# Shaping a small helical binder against FliS

A histidine sits amid glutamates and arginines on one helix of our target, the flagellar secretion chaperone FliS from Alphaproteobacteria. What should a three-helix minibinder offer this surface? Every structure and every change in binding described here is computed, not measured.

The target sequence: MVNSQYIDAYKKTEQSSNSVISSHEIVRTLMKELVNSMEKIVLDIQDERKRKQDNFLPYNALEEKYARQKSKNLSKSLSIIYGLQTSLDFEKALDIANNLFQLYEYCRHEIIRGFSQKIENGIIKAIDVINQIMEGWQEIPSLEK

The starting binder: MDAFEAWLRRARSPEELRRFLERYYEVSERFDRRRLDEEGASPEEKEAYFRLFRRVHRLFIEDVEELLA

In silico complex, binder last:
Amino acid sequence: MVNSQYIDAYKKTEQSSNSVISSHEIVRTLMKELVNSMEKIVLDIQDERKRKQDNFLPYNALEEKYARQKSKNLSKSLSIIYGLQTSLDFEKALDIANNLFQLYEYCRHEIIRGFSQKIENGIIKAIDVINQIMEGWQEIPSLEK
Amino acid sequence: MDAFEAWLRRARSPEELRRFLERYYEVSERFDRRRLDEEGASPEEKEAYFRLFRRVHRLFIEDVEELLA
Repeated sequence: MVNSQYIDAYKKTEQSSNSVISSHEIVRTLMKELVNSMEKIVLDIQDERKRKQDNFLPYNALEEKYARQKSKNLSKSLSIIYGLQTSLDFEKALDIANNLFQLYEYCRHEIIRGFSQKIENGIIKAIDVINQIMEGWQEIPSLEK
Repeated sequence: MDAFEAWLRRARSPEELRRFLERYYEVSERFDRRRLDEEGASPEEKEAYFRLFRRVHRLFIEDVEELLA
């Protein structure tokens, strides 16, 4: 099991004197927010498909504002992936950091492709990838004696 | 959103982060082009992909610039 190696793949956060938040907690929170944001993209794609199957497409000047709001979840997902990738420490744990970097690149590519094509299959796979990483991450307790 | 903003504020100077993001997205564009070529994407599919890629990239940089101002 390589779960403890995941912690070593991320740069340690420089903590001030009162810091109780570890790199483990920061990365875990980013992964949770990433999954939530990707799930919203999937739901938006599925909802749009249902509306098109019902053959209802109102032409409305407000559709541009609605489309921009939909793309905010895409922007957030990609920003979080960028944060996860830039937090990797290739000097400390080269092999694990490279593996995680490529898994994040896979997710980033599938999110953009799925959003562009309005087909959620790749995004669902990317969610599964992040959930698997997060499962290994959560098995590493942040317990202190 | 809040966790990402907290991480962003702790990472680097705002100017260094923007410059790093621009360079990082250039690398990511080359990676995505290679994958699209390997997947046999049509020219139309690649154009749609990169139009979205650039739009989202610009929106993210604008968000960073707002946080830096």

Each variant is made from the best design so far, called the parent, and compared with it. All swaps are in the binder.

1. What does Y49E do in helix 3, given that the starting binder has no reliable pose and so no contacts to assign to its Tyr49? Computed binding goes down. The glutamate variant cannot be placed with confidence either, so contacts offer no explanation.

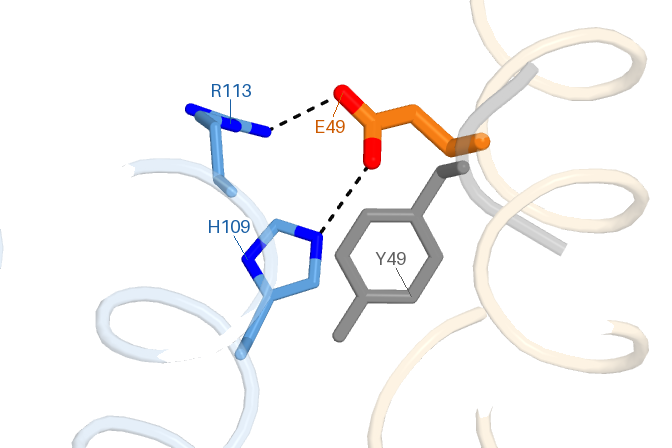
Y49E near target His109 and Arg113, with the old binder laid onto the new pose, the old side chain gray, the new one orange and target residues blue. Throughout, dashed lines are the polar contacts of just the one model drawn; only those that persist from model to model count as bonds in the text.

2. Binder Phe31, in helix 2, likewise has no dependable contacts, so what follows when F31Y adds a hydroxyl? Predicted affinity increases greatly, and this variant becomes the parent. The binder now has a defined pose, with its Tyr31 against target Glu105 and His109. The hydroxyl probably suits these polar neighbors while the ring supplies packing.

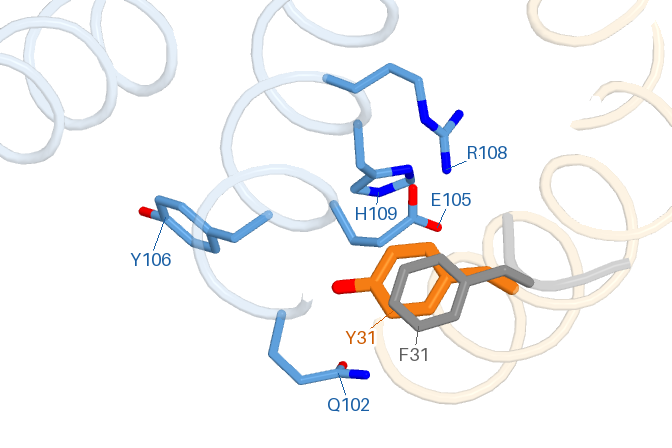
F31Y with target Gln102, Glu105, Tyr106, Arg108 and His109.

3. Now that binder Tyr49 hydrogen-bonds to target His109 and lies against His109, Ile112 and Arg113, how does Y49G fare? It ranks lower. Glycine makes no lasting contact and the pose shifts: binder Leu36 and Glu39 let go of target His109, while binder Phe4, Leu17 and Asp32 pick up packing on target Ile80, Tyr82 and His109, respectively. The tyrosine seems to anchor helix 3.

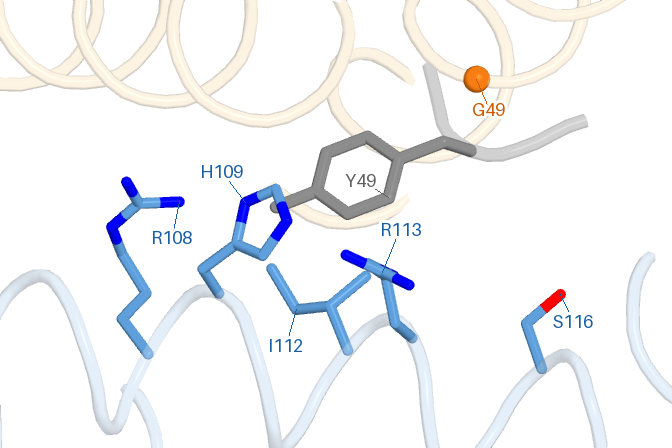
Y49G with target His109, Ile112 and Arg113.

4. Next door, binder Ala48 only grazes target Ser116, so what comes of enlarging it with A48F? The swap is computed to be unfavorable. Phenylalanine does rest against the serine, but a small polar side chain may be a poor partner for a rigid, greasy ring.

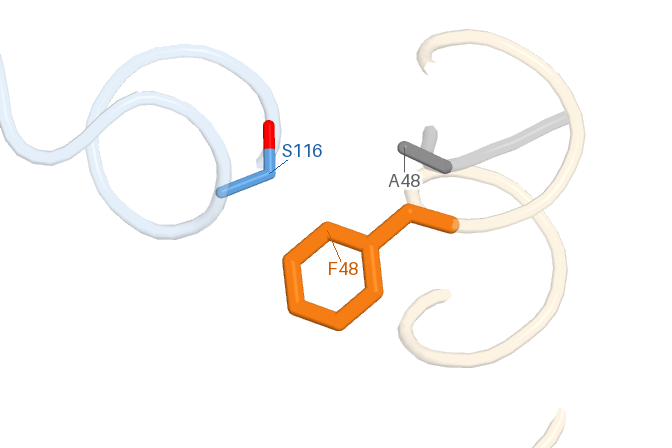
A48F beside target Ser116.

5. Binder Glu39, in helix 2, hydrogen-bonds to target His109, forms a salt bridge with Arg113, leans on both and lies near the like-charged Glu110. What if E39Q is combined with A48G, at the fringe by target Ser116? Computed binding hardly moves, and the parent stays. Glutamine hydrogen-bonds to all three neighbors, glycine still grazes the serine, and binder Phe53 leaves target Ile112. The new bonds and reduced repulsion may offset the lost salt bridge.

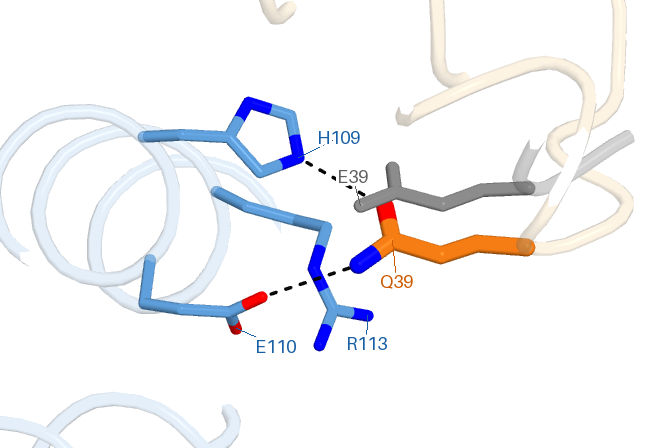
E39Q with target His109, Glu110 and Arg113.

6. What happens when Y31K puts a positive charge where the binder's tyrosine meets target Glu105 and His109? Predicted affinity decreases sharply. No trustworthy pose remains. Although lysine could in principle pair with the glutamate, the position appears to need both ring and hydroxyl, since phenylalanine also falls far short.

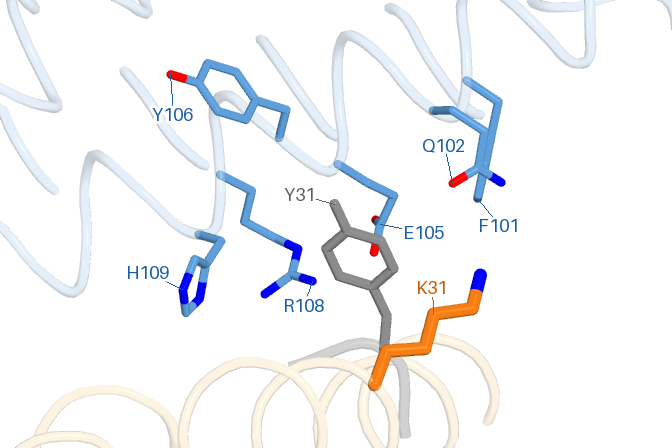
Y31K with target Glu105, Tyr106 and His109.

7. Binder Asp32, in helix 2, has a salt bridge to target Arg108 and a hydrogen bond to His109, so where does D32A rank? It ranks higher and is carried forward. Alanine merely brushes the histidine, so the contacts do not explain the gain. Perhaps stripping water from the aspartate costs more than its polar bonds repay.

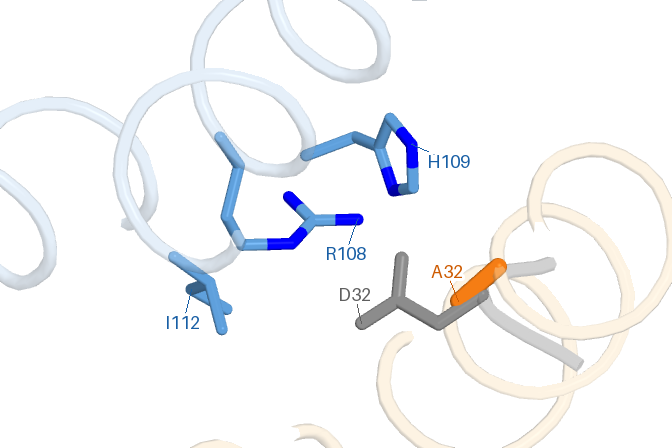
D32A with target Arg108, His109 and Ile112.

8. How does L59F play out in helix 3, where the leucine scarcely reaches target Ser75? Computed binding goes down steeply. Phenylalanine makes the same faint contact, which leaves the loss unexplained, though the ring might disturb the packing of the binder's own helices.

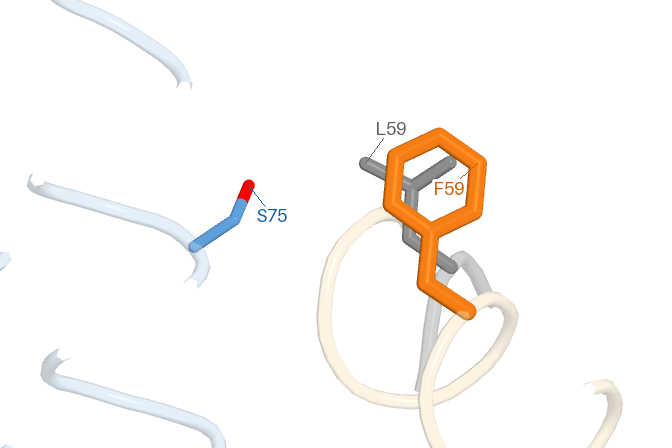
L59F beside target Ser75.

9. Binder Ser28, in helix 2, hydrogen-bonds to target Glu105 and Arg108 and nestles against that arginine. What does S28V do? It is computed to be strongly unfavorable, and the binder can no longer be placed reliably. Valine lacks the hydroxyl and likely pushes a branched, nonpolar group between two charges.

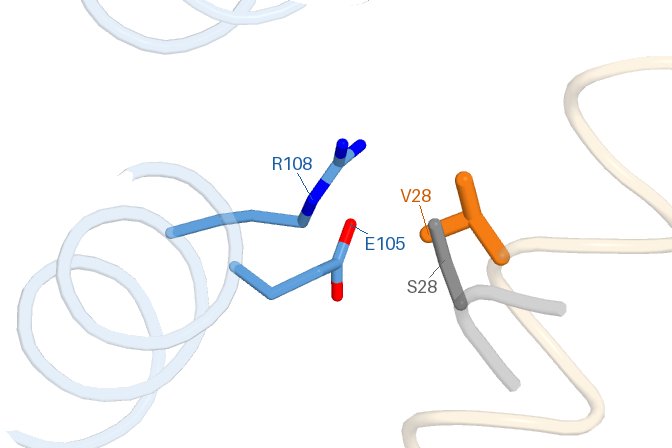
S28V with target Glu105 and Arg108.

10. One turn away, binder Tyr24 rests on target Tyr82, Gln85 and Phe101, so what should we expect from Y24R? The variant ranks far lower. Its pose is too uncertain to read contacts from. One possibility is that arginine's broad, flat tip fits poorly among these neighbors.

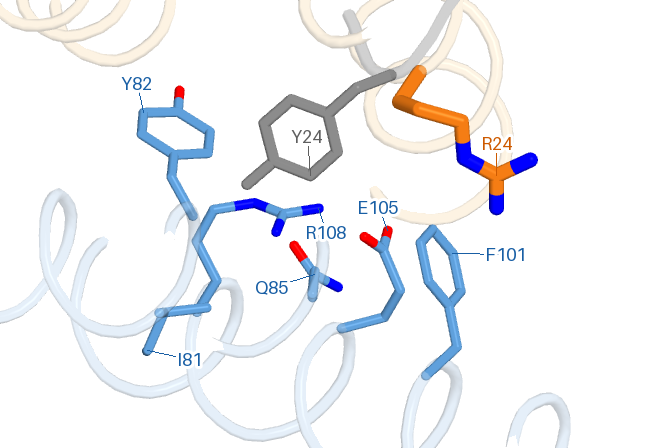
Y24R, laid onto the parent's pose, with target Tyr82, Gln85, Phe101 and Glu105.

11. Binder Arg10, in helix 1, touches target Glu14 and Ile26 and hydrogen-bonds to the Ile21 backbone, while binder Ala41, in a loop, has no regular partner. What do R10M and A41D do together? Predicted affinity increases, and both swaps enter the parent. Methionine lies against target Thr13, and aspartate forms a salt bridge with target Arg113 and a hydrogen bond to Gln117. Binder Trp7 also trades its hydrogen bond to target Ser87 for packing. The new charge pair is a plausible cause, but this variant cannot separate the swaps.

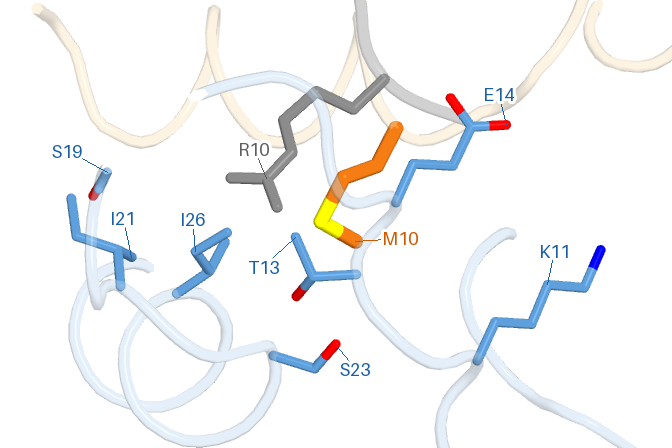
R10M with target Thr13, Glu14, Ile21 and Ile26.

12. What about R12Y, at a loop position without a stable contact, together with F20W, where helix 2 meets target Thr86? Predicted affinity is essentially unchanged, and neither is kept. Tyrosine reaches target Lys11, and tryptophan stays on Thr86. Extra aromatic surface seems to add little here.

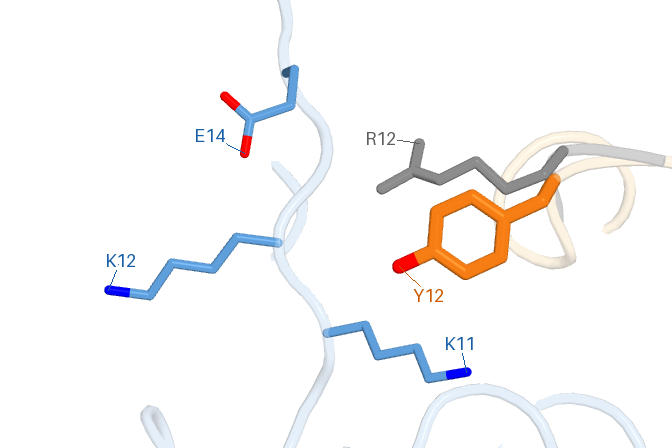
R12Y with target Lys11, Lys12 and Glu14.

13. In the present parent, binder Tyr24 lies against target Phe101, so how does Y24K compare? Computed binding goes up, giving a new parent. Lysine runs along target Tyr82 and Gln85, hydrogen-bonds to Gln85 and forms a salt bridge with Glu105, despite the nearby positive Arg108. That arginine exchanges a hydrogen bond with binder Ser28 for one with Tyr49, and binder Leu52 and His57 settle onto target Ile112 and Tyr82, respectively. Since Y24R brings the same charge and ranks far lower, lysine's slim shape and compact tip probably matter.

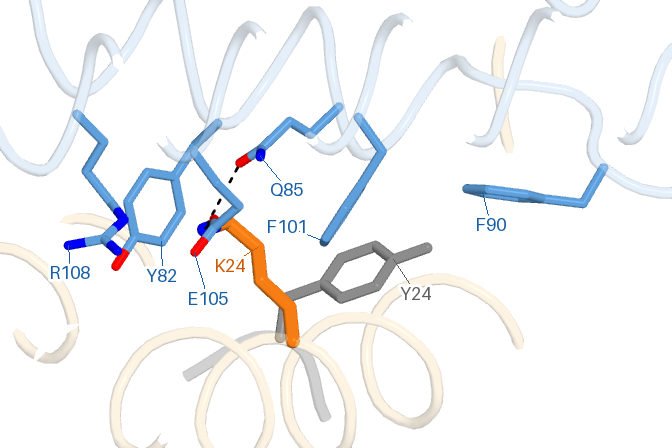
Y24K with target Tyr82, Gln85, Phe101, Glu105 and Arg108.

14. What is the effect of E39A, given that the glutamate bonds to target His109 and Arg113 while sitting close to Glu110? The variant ranks level with the parent, which is retained. Alanine only skims target Arg113. As with glutamine, attraction and repulsion may be disappearing together.

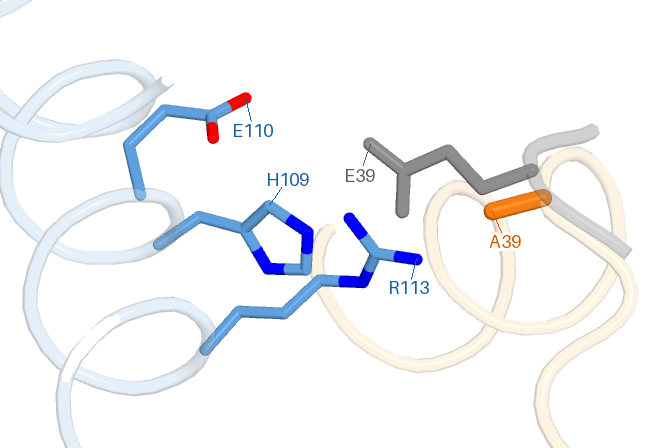
E39A with target His109, Glu110 and Arg113.

15. Binder Phe4, in helix 1, covers target Ser79 and Gly83, so what changes with F4I? Computed binding holds steady, and phenylalanine stays. Isoleucine contacts target Leu30, Ser79 and Ile80, apparently exchanging one patch of packing for another of similar worth.

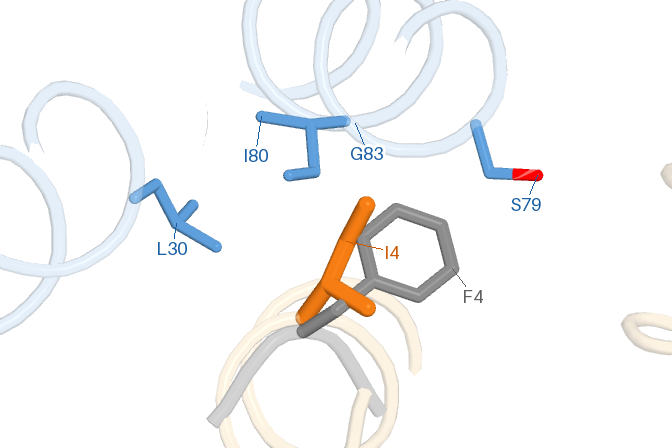
F4I with target Leu30, Ser79, Ile80 and Gly83.

16. With binder Met10 now resting on target Ile26, what happens if M10R restores the original arginine? Predicted affinity stays about the same, so the parent keeps methionine. Arginine lies against target Thr13. This suggests that A41D supplies most of the pair's earlier gain, although the parent has since changed at position 24.

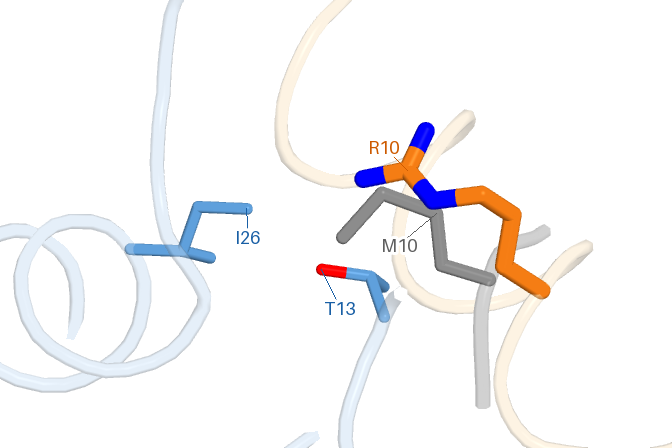
M10R with target Thr13 and Ile26.

17. Binder Glu39 still engages target His109 and Arg113 near Glu110, while binder Tyr49 hydrogen-bonds to target Arg108 and His109 and presses on His109, Ile112 and Arg113. How do E39R and Y49H fare together? They are computed to be highly unfavorable, leaving no credible pose. Histidine may not fill the tyrosine's space, and arginine may repel target Arg113. Neither swap can be blamed alone, though the other replacements of Tyr49 also rank lower.

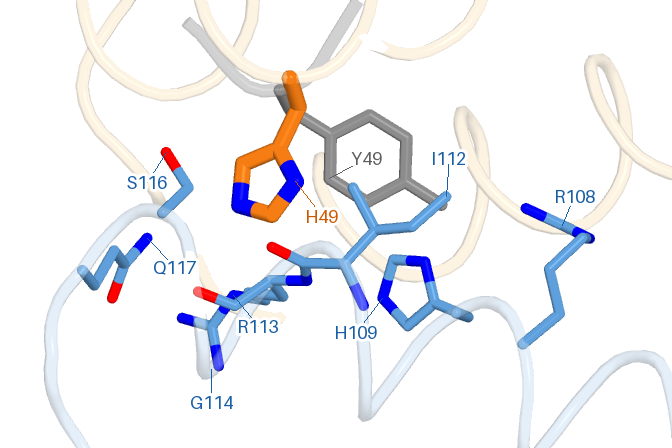
Y49H, laid onto the parent's pose, with target Arg108, His109, Ile112 and Arg113.

18. What if F4N puts a polar side chain in place of the ring over target Ser79 and Gly83? There is no clear change in computed binding, and the swap is not kept. Asparagine makes only glancing contact with target Leu30, Ser79 and Ile80, so packing at this position probably contributes little.

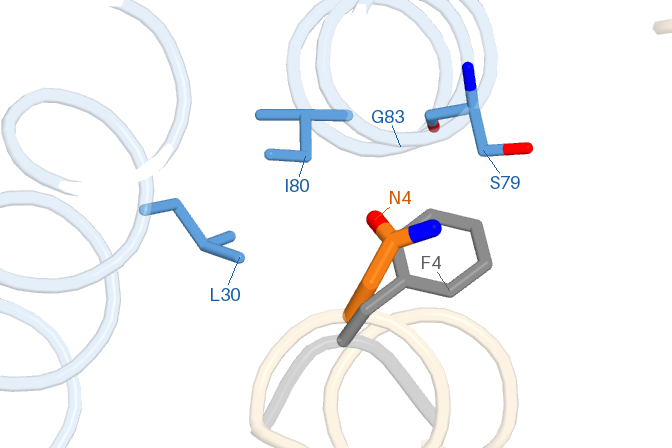
F4N with target Leu30, Ser79, Ile80 and Gly83.

19. How does A48R rank, with a long charged chain replacing the alanine that brushes target Ser116? It comes out about even, and the parent stands. Arginine hardly meets the serine either, while binder Glu39 gains packing on target His109 and binder Arg12 loses it on target Lys11. Unlike phenylalanine, a flexible arginine can presumably turn toward water.

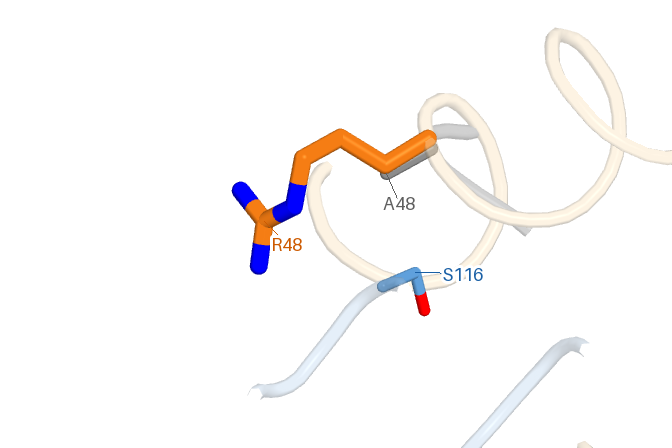
A48R beside target Ser116.

The best design overall is variant 13, carrying R10M, Y24K, F31Y, D32A and A41D. It ranks far higher than the start and has a confidently predicted interface.

Its sequence: MDAFEAWLRMARSPEELRRFLERKYEVSERYARRRLDEEGDSPEEKEAYFRLFRRVHRLFIEDVEELLA

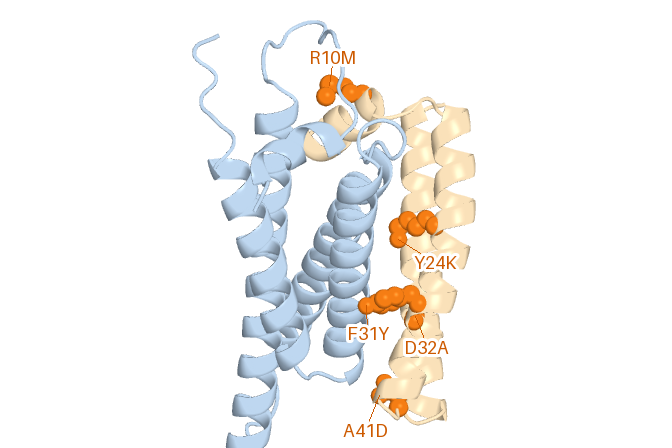
The final complex, with the target pale blue, the binder pale orange and side chains that differ from the start as orange spheres.

So what does FliS want from a binder? The predictions favor two tyrosines, at binder positions 31 and 49, around target His109. They favor lysine at binder position 24 and a small hydrogen-bonding serine at 28, both reaching target Glu105. Alanine is preferred to aspartate at binder position 32, and an aspartate at 41 probably helps by pairing with target Arg113. Binder Trp7, Leu21, Leu52 and Phe60 add modelled packing, though no variant tests them.

Binder positions 4, 10, 12 and 20 tolerate the swaps tried, as 39 does glutamine or alanine. The predictions argue against replacing either of the two tyrosines, and against giving the binder arginine at 24, valine at 28, or phenylalanine at 48 or 59.